Substitutions in a nanobody against a PucR family regulator

The target is a PucR family transcriptional regulator from Nonomuraea mesophila.

Target sequence: MLARSPDTTAALAATLDPLLARPELLTTLREYLRHGMSARATARALYVHPNTVPYRLRTIEQLLGRSLSDVTGLTDVLIALHHLDMDSAPAPAGPS

Starting nanobody, numbered sequentially along the chain: QVQLVESGGGLVQAGDSLRLSCAASGRTSGTVATAWFRQAPGKEREFVAAIKYIWERTYYADSVRGRFTISKDNAKNTVNLRMNSLKSEDTAIYYCAARDYGGRGYVDRPSGLNYWGQGTQVTVSS

Predicted complex (target, then binder):
């Protein structure tokens, strides 16, 4: 079992800071991951030219210093995205 | 610092629709969520709706679920609240608020938000 400190996960999440300033890139990354990592399906879902998604994905990789086609790079990105999403979680559901 | 400005409030009749917008400016890198709260006279601010930016997940108070829709317009850098089937109990000042990455608390609690707008009045007459 791997033990990880919260500071290590938070440091990894900080590598996404450049994307938080670039909503079009974040949207592209999110939809790419949601559409089975198909650039073509992502372009259709976003209503952009087929060449736009590959271009944005290359820009994303350059900003992050991580390859999305490498298992380690993809895993780092997914953990960081999950951490950022959990950081803004709503309160647990209750009666109301 | 992030500045938030609400717009779109007004006086409407019960059953009408209204659309609120929250425009963000300033140093908006690092924000990860936007929430709408409302405050009726003599009451505490209550949660209305939130959108989290990473997966664009949305959350609603039970009192507005099915009638209100929160969405993000990335081109305009705005978060919108479309309010349908308005009722007199929806009368309130509506505030947008934003959450920075690394903030504490939940976005459906006022203490979980870092920046607040000045509010826009919505009045629903019967």
């Amino acid at each position: 079992m791997l033990a990880r400190s919260p500071d290590t996960t938070a440091a990894l999440a900080a590598t996404l800071d450049p994307l938080l300033a670039r909503p079009e890139l974040l949207t592209t990354l999110r939809e790419y991951l949601r559409h089975g990592m198909s650039a073509r399906a992502t372009a259709r879902a976003l209503y952009v030219h087929p060449n736009t998604v590959p271009y944005r994905l290359r820009t994303i990789e350059q900003l992050l210093g991580r390859s999305l086609s490498d298992v380690t790079g993809l895993t780092d990105v997914l953990i960081a995205l999950h951490h950022l999403d959990m950081d803004s979680a709503p309160a647990p559901a209750g009666p109301s | 610092q992030v500045q938030l400005v609400e717009s779109g409030g007004g006086l409407v009749q019960a059953g009408d629709s209204l659309r609120l917008s929250c425009a963000a400016s300033g140093r908006t890198s690092g924000t990860v969520a936007t929430a709408w709260f409302r405050q009726a006279p003599g009451k505490e601010r209550e949660f209305v709706a939130a959108i989290k930016y990473i997966w664009e997940r949305t959350y609603y108070a039970d009192s507005v679920r099915g009638r209100f829709t929160i969405s993000k317009d990335n081109a305009k850098n705005t978060v919108n609240l479309r309010m349908n089937s308005l009722k007199s109990e929806d009368t309130a000042i509506y505030y947008c608020a934003a959450r920075d990455y690394g903030g504490r608390g939940y976005v459906d609690r006022p203490s979980g938000l870092n920046y607040w707008g000045q509010g826009t009045q919505v009045t629903v007459s019967s």

All structures and outcomes here are computed predictions, and none has been confirmed by experiment.

Step 1. Tyr59, in the binder's CDR2 loop, rests against target Pro90. Is Y59V predicted to raise, lower or preserve binding?

Prediction: It lowers it. The variant cannot be placed on the target with confidence. Valine may be too short, or too bulky near the backbone, for this position. The starting design remains the incumbent, the best design so far.

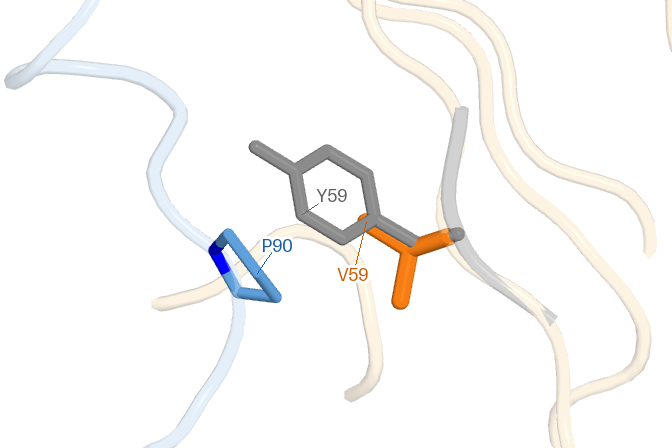
Y59V is laid onto the earlier pose near target Pro90, with the old side chain gray, the new one orange and the target blue. Each close-up shows one of several predicted models, with close polar atoms joined by dashes; only those that persist from model to model count as bonds in the text.

Step 2. Val107, in the binder's CDR3, lies against target Ser88. Is it true that V107T would leave predicted binding unaffected?

Prediction: Yes, essentially unaffected. Threonine keeps the contact and hydrogen-bonds to the target backbone at Ser88 and Ala89. However, binder Arg99 loses target Ser88 and binder Tyr106 loses target Ala89, so gains and losses may cancel. Val107 stays.

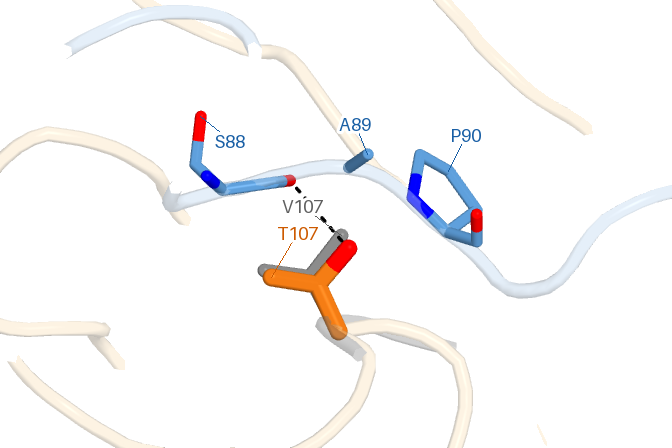
V107T is shown with target Ser88, Ala89 and Pro90.

Step 3. Val32, in the binder's CDR1, contacts target Leu20. What is V32S expected to do to binding?

Prediction: It impairs binding, and no reliable pose emerges. A small polar serine is probably a poorer partner than valine for a hydrophobic leucine. The incumbent stands.

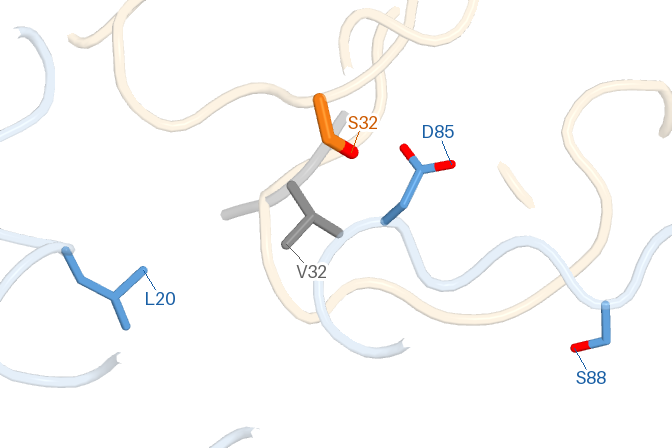
V32S appears with target Leu20, Asp85 and Ser88.

Step 4. Binder Tyr59 still rests on target Pro90. Does the Y59L variant enhance predicted binding?

Prediction: Yes, it enhances binding and becomes the incumbent. Leu59 has no lasting target contact, but the pose shifts. Binder Lys52 moves its salt bridge from target Asp85 to Asp87, while binder Tyr101 and Arg104 gain target Leu20 and Pro90, respectively. The benefit seems indirect, perhaps a repositioning that leucine permits and valine does not.

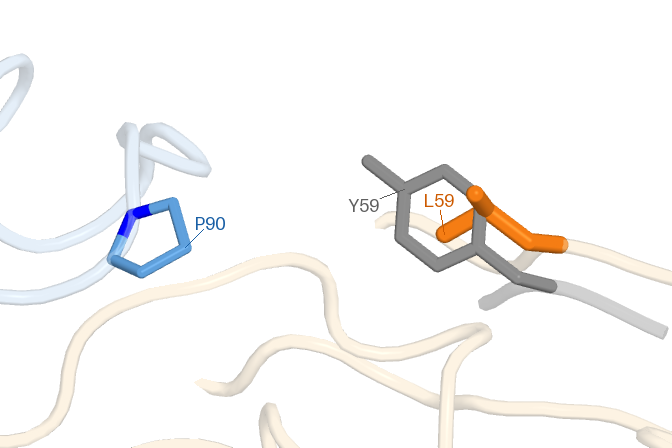
Y59L is shown with target Pro90.

Step 5. In this pose, Tyr106 in the binder's CDR3 leans on target Asp87. Is Y106L predicted to raise, lower or preserve binding?

Prediction: It lowers it sharply, leaving no dependable pose. The broad aromatic ring may provide a surface, or a support for the loop, that leucine cannot. Tyr106 is kept.

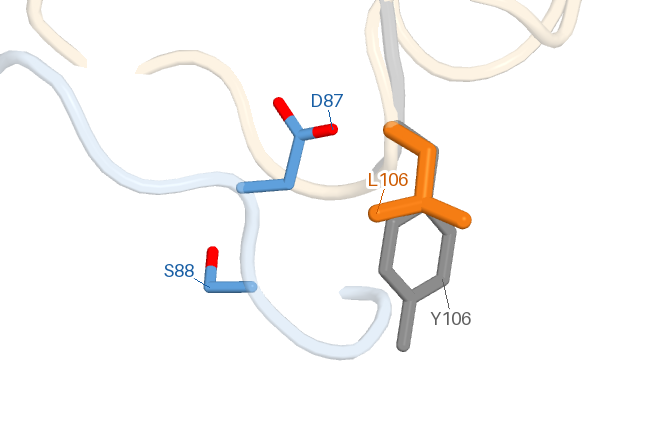
Y106L is overlaid on the earlier pose beside target Asp87 and Ser88.

Step 6. Asp108, in the binder's CDR3, has no consistent target contact in the incumbent. Is it true that D108N would leave predicted binding unaffected?

Prediction: No, binding would drop steeply, and the binder's placement becomes uncertain. The substitution removes a negative charge with little change in size, but the contacts do not explain the loss. Asp108 stays.

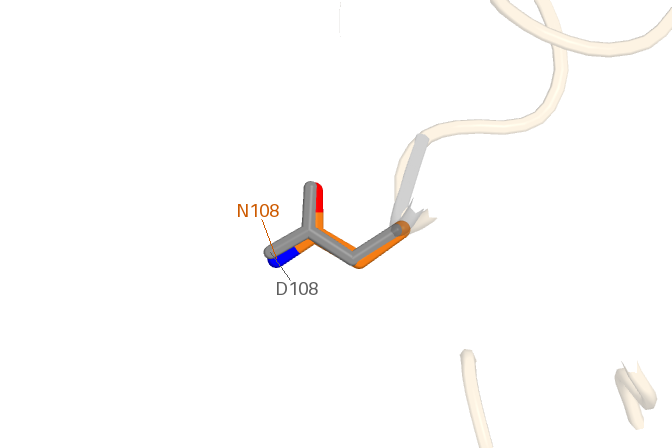
D108N is laid onto the earlier pose, with no target residue near enough to draw.

Step 7. Binder Val32 still touches target Leu20. What is V32I expected to do to binding?

Prediction: It greatly impairs binding and yields no trustworthy pose. Isoleucine is hydrophobic too, and only one carbon larger. Together with the serine result, this suggests that both size and nonpolar character matter here. Val32 is retained.

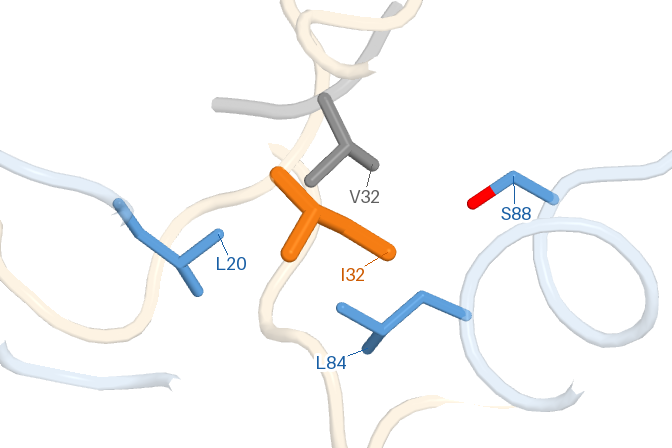
V32I appears with target Leu20, Leu84 and Ser88.

Step 8. Lys52, in the binder's CDR2, lies against target Asp85, hydrogen-bonds to its backbone and forms a salt bridge with target Asp87. Does the K52G variant enhance predicted binding?

Prediction: No, it reduces binding, and the pose is unresolved. Glycine has no side chain to make those interactions, which probably help hold this arrangement together. The incumbent is unchanged.

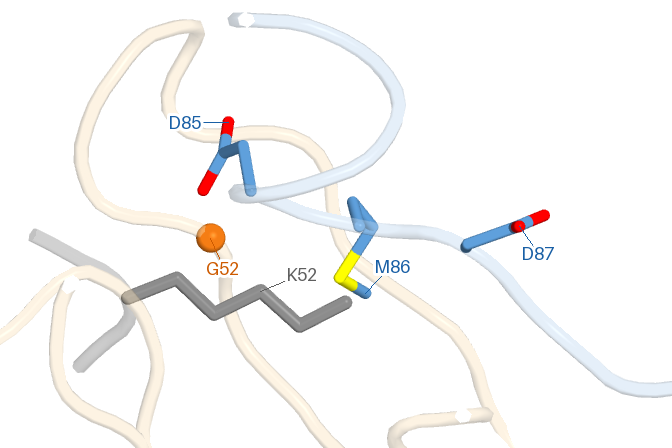
K52G is shown with target Asp85, Met86 and Asp87.

Step 9. Tyr101, in the binder's CDR3, hydrogen-bonds to target Asp17 and sits against Asp17, Leu20 and Leu84. Is Y101N predicted to raise, lower or preserve binding?

Prediction: It lowers it severely, with no convincing placement on the target. Asparagine can form hydrogen bonds but is likely too short to span these separate helical segments. The substitution is dropped.

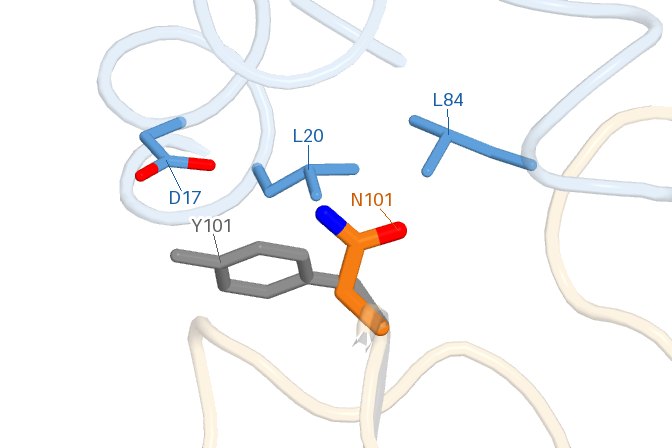
Y101N is overlaid on the earlier pose near target Asp17, Leu20 and Leu84.

Step 10. Neither Leu59 in the binder's CDR2 nor Gly103 in its CDR3 touches the target consistently. Is it true that L59Y/G103R would leave predicted binding unaffected?

Prediction: No, binding would rise, and this variant becomes the incumbent. Neither new residue makes a stable contact, so the mechanism is unclear. With Tyr59 restored, however, the design differs from the start only by G103R, which points to the arginine as useful. It might restrict the loop's flexibility or complement the acidic target site from a distance.

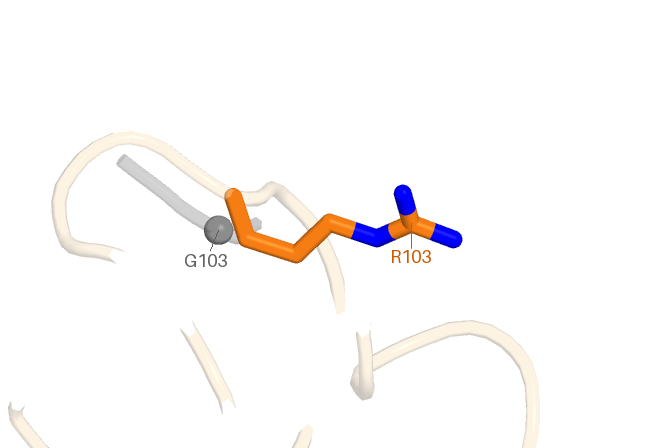
G103R is shown with no target residue close enough to draw.

Step 11. Gly30 in the binder's CDR1 grazes target Leu20, and Val107 in its CDR3 grazes target Asp87. What is G30V/V107E expected to do to binding?

Prediction: It strongly impairs binding, and no reliable pose is found. Valine could strain CDR1, or glutamate could repel target Asp87, but their effects cannot be separated. Neither is carried forward.

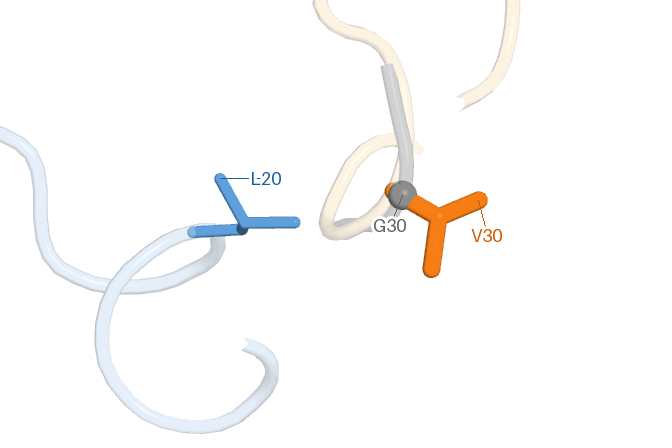
G30V is laid onto the earlier pose beside target Leu20.

Step 12. Binder Lys52 still hydrogen-bonds to the backbone of target Asp85 and pairs with target Asp87, now in a binder carrying Tyr59 and Arg103. Does the K52G variant enhance predicted binding here?

Prediction: Yes, it enhances binding and becomes the incumbent. Gly52 only brushes target Ser88, and the binder settles differently. Its Val32, Trp55 and Tyr59 gain target Ser88, Arg34 and Ala89, respectively, while other contacts go, including binder Trp55 with target Leu81. Removing lysine may make room for a better fit. Since K52G is harmful in step 8, the benefit appears to depend on position 59, position 103 or both.

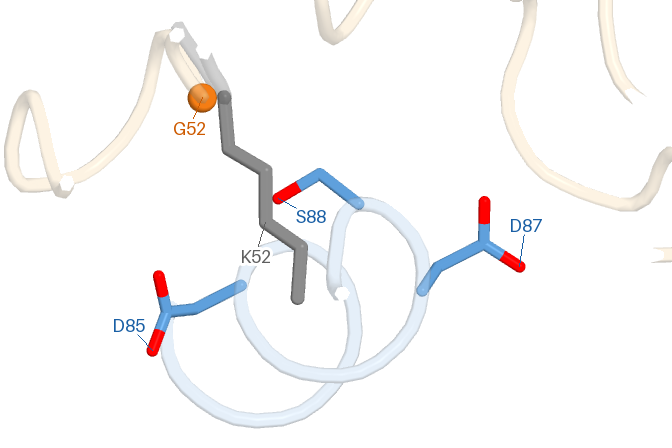
K52G appears with target Asp85, Asp87 and Ser88.

Step 13. Binder Asp108 now rests on target Pro90 and hydrogen-bonds to the backbone of target Ala91. Is D108E predicted to raise, lower or preserve binding?

Prediction: It lowers it sharply. Glutamate keeps the proline contact but loses the hydrogen bond. The pose moves, separating binder Val32, Ile54 and Val107 from target Leu20, Leu26 and Ser88, respectively. The charge is the same, so the extra length is the likely problem. Asp108 stays.

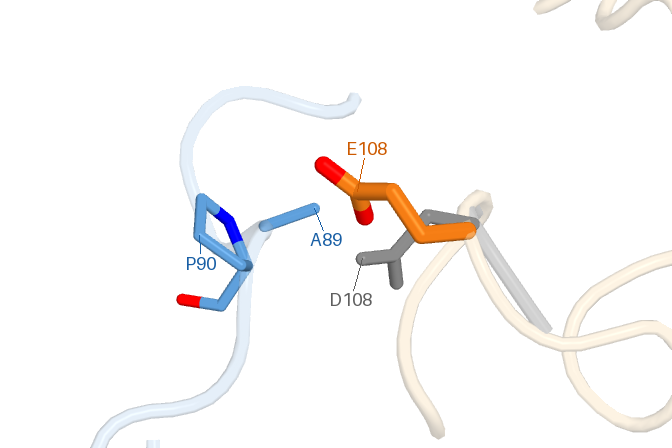
D108E is shown near target Ala89 and Pro90, with the old binder laid onto the new pose.

Step 14. Arg57, in the binder's CDR2, lies against target Asp85 and forms a salt bridge with it. Is it true that R57W would leave predicted binding unaffected?

Prediction: No, binding would drop greatly, with no dependable pose. Tryptophan replaces a flexible positive side chain with a bulky neutral ring, which probably suits the aspartate poorly. Arg57 is kept.

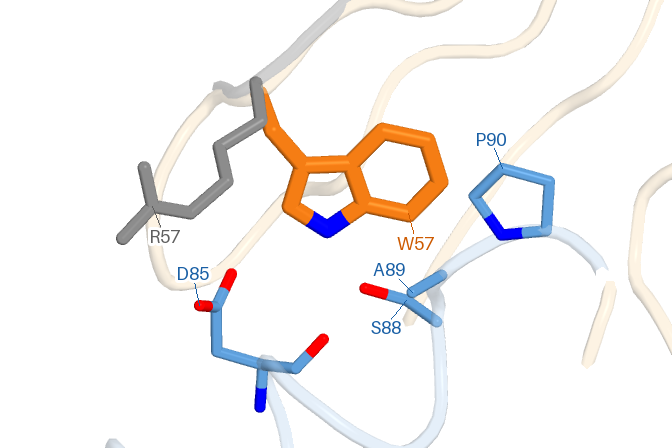
R57W is overlaid on the earlier pose with target Asp85, Ser88, Ala89 and Pro90.

Step 15. Binder Tyr101 still hydrogen-bonds to target Asp17 and contacts target Leu20 and Leu84. What is Y101R expected to do to binding?

Prediction: It enhances binding and joins the incumbent. Arg101 forms a salt bridge with target Asp17 and lies against target Ala14 and Leu84. Binder Ser29 also gains target Asp17, and framework Asn74 regains target Pro23. Arginine seems to offer the reach that asparagine lacks, along with a complementary charge.

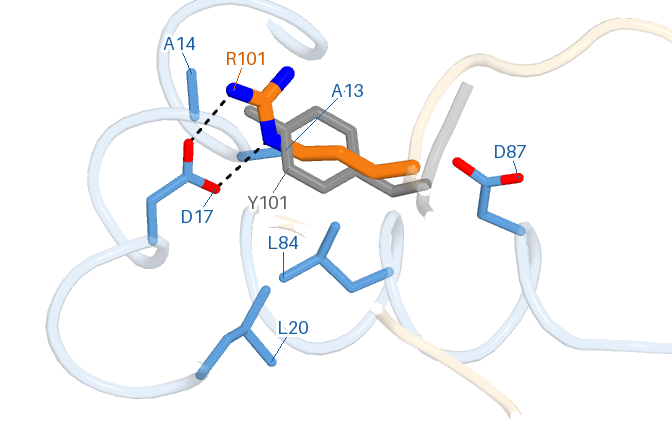
Y101R appears among target Ala13, Ala14, Asp17, Leu20, Leu84 and Asp87.

Step 16. Binder Arg57 retains its salt bridge with target Asp85, while Arg109 in the binder's CDR3 just reaches target Ala91. Does the R57Q/R109S variant enhance predicted binding?

Prediction: No, it reduces binding by a wide margin. The pose changes, and neither new residue holds a target contact. Loss of the salt bridge is a plausible cause, consistent with step 14, although R109S may contribute. Both arginines stay.

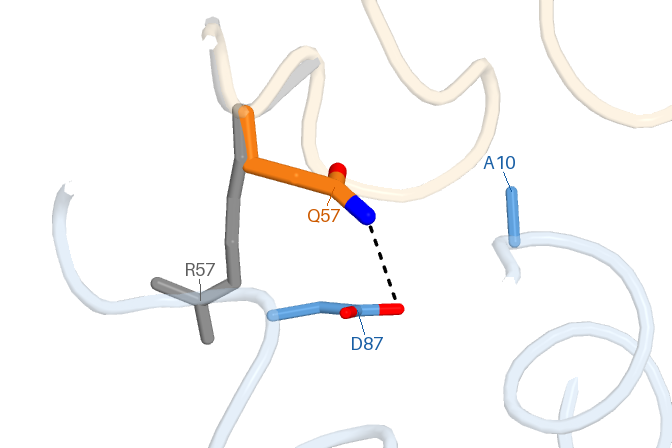
R57Q is shown with target Ala10 and Asp87, with the old binder laid onto the new pose.

Step 17. Thr31, in the binder's CDR1, makes only glancing contact with target Leu20. Is T31G predicted to raise, lower or preserve binding?

Prediction: It lowers it severely, although glycine keeps that light contact. Binder Tyr53 gains target Leu20 and Asp87, but binder Ser29, Val32 and Trp55 lose target Asp17, Leu84 and Arg34, respectively. Threonine may maintain a loop shape that flexible glycine relaxes. The incumbent stands.

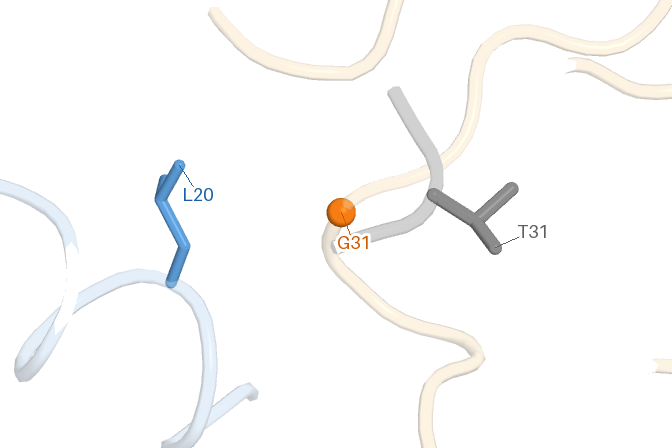
T31G appears beside target Leu20, with the old binder laid onto the new pose.

Step 18. Tyr53, in the binder's CDR2, hydrogen-bonds through its backbone to target Arg30. Binder Asp108 contacts target Pro90 and bonds to the backbone of target Ala91. Is it true that Y53F/D108N would leave predicted binding unaffected?

Prediction: Yes, essentially unaffected, so the incumbent remains. Both new residues keep those contacts, though binder Val107 loses target Ala89. A backbone bond needs no tyrosine hydroxyl, and asparagine can hydrogen-bond with the same reach as aspartate. The contrast with step 6 may reflect the changed background or the accompanying Y53F.

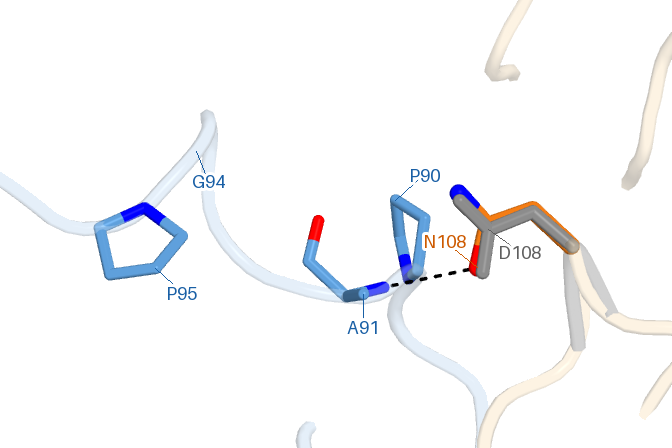
D108N is shown with target Pro90, Ala91, Gly94 and Pro95.

The best design overall is K52G/Y101R/G103R, reached in step 15. It is predicted to bind far better than the start, and its interface is modelled with confidence.

Final sequence: QVQLVESGGGLVQAGDSLRLSCAASGRTSGTVATAWFRQAPGKEREFVAAIGYIWERTYYADSVRGRFTISKDNAKNTVNLRMNSLKSEDTAIYYCAARDRGRRGYVDRPSGLNYWGQGTQVTVSS

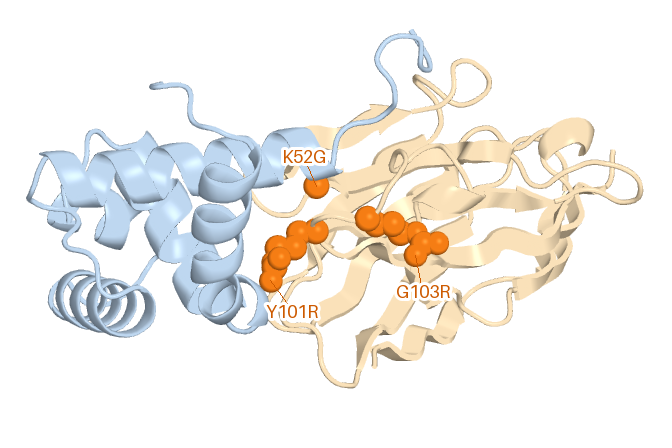
The final complex has the target in pale blue and the binder in pale orange, with side chains that differ from the start as orange spheres.

Against this target, the predictions favor long, positive side chains facing the aspartates: binder Arg57 at target Asp85, Arg99 at target Asp87 and Arg101 at target Asp17. Arginine is also favored at binder position 103, without a steady contact. The charges are reversed at target Arg30, which pairs with binder Glu56.

Around these pairs, the modelled interface uses nonpolar and aromatic side chains. Binder Val32 and Ile54 meet target Leu84, binder Trp55 lies across target Arg30, Leu33 and Arg34, and binder Tyr59, Tyr106 and Val107 cover the target stretch from Ser88 to Pro92. Binder position 108 appears to need a short hydrogen-bonding residue, with aspartate the safest choice. The roles of binder positions 54, 55, 56 and 99 rest on modelled contacts alone, since no step varies them.

The predictions argue against serine or isoleucine at binder position 32, glycine at 31, a neutral residue at 57, a short one at 101, leucine at 106 and glutamate at 108. They favor glycine at 52 alongside Tyr59 and Arg103 but disfavor it alongside Leu59 and Gly103, so a substitution is worth reconsidering when the rest of the binder changes.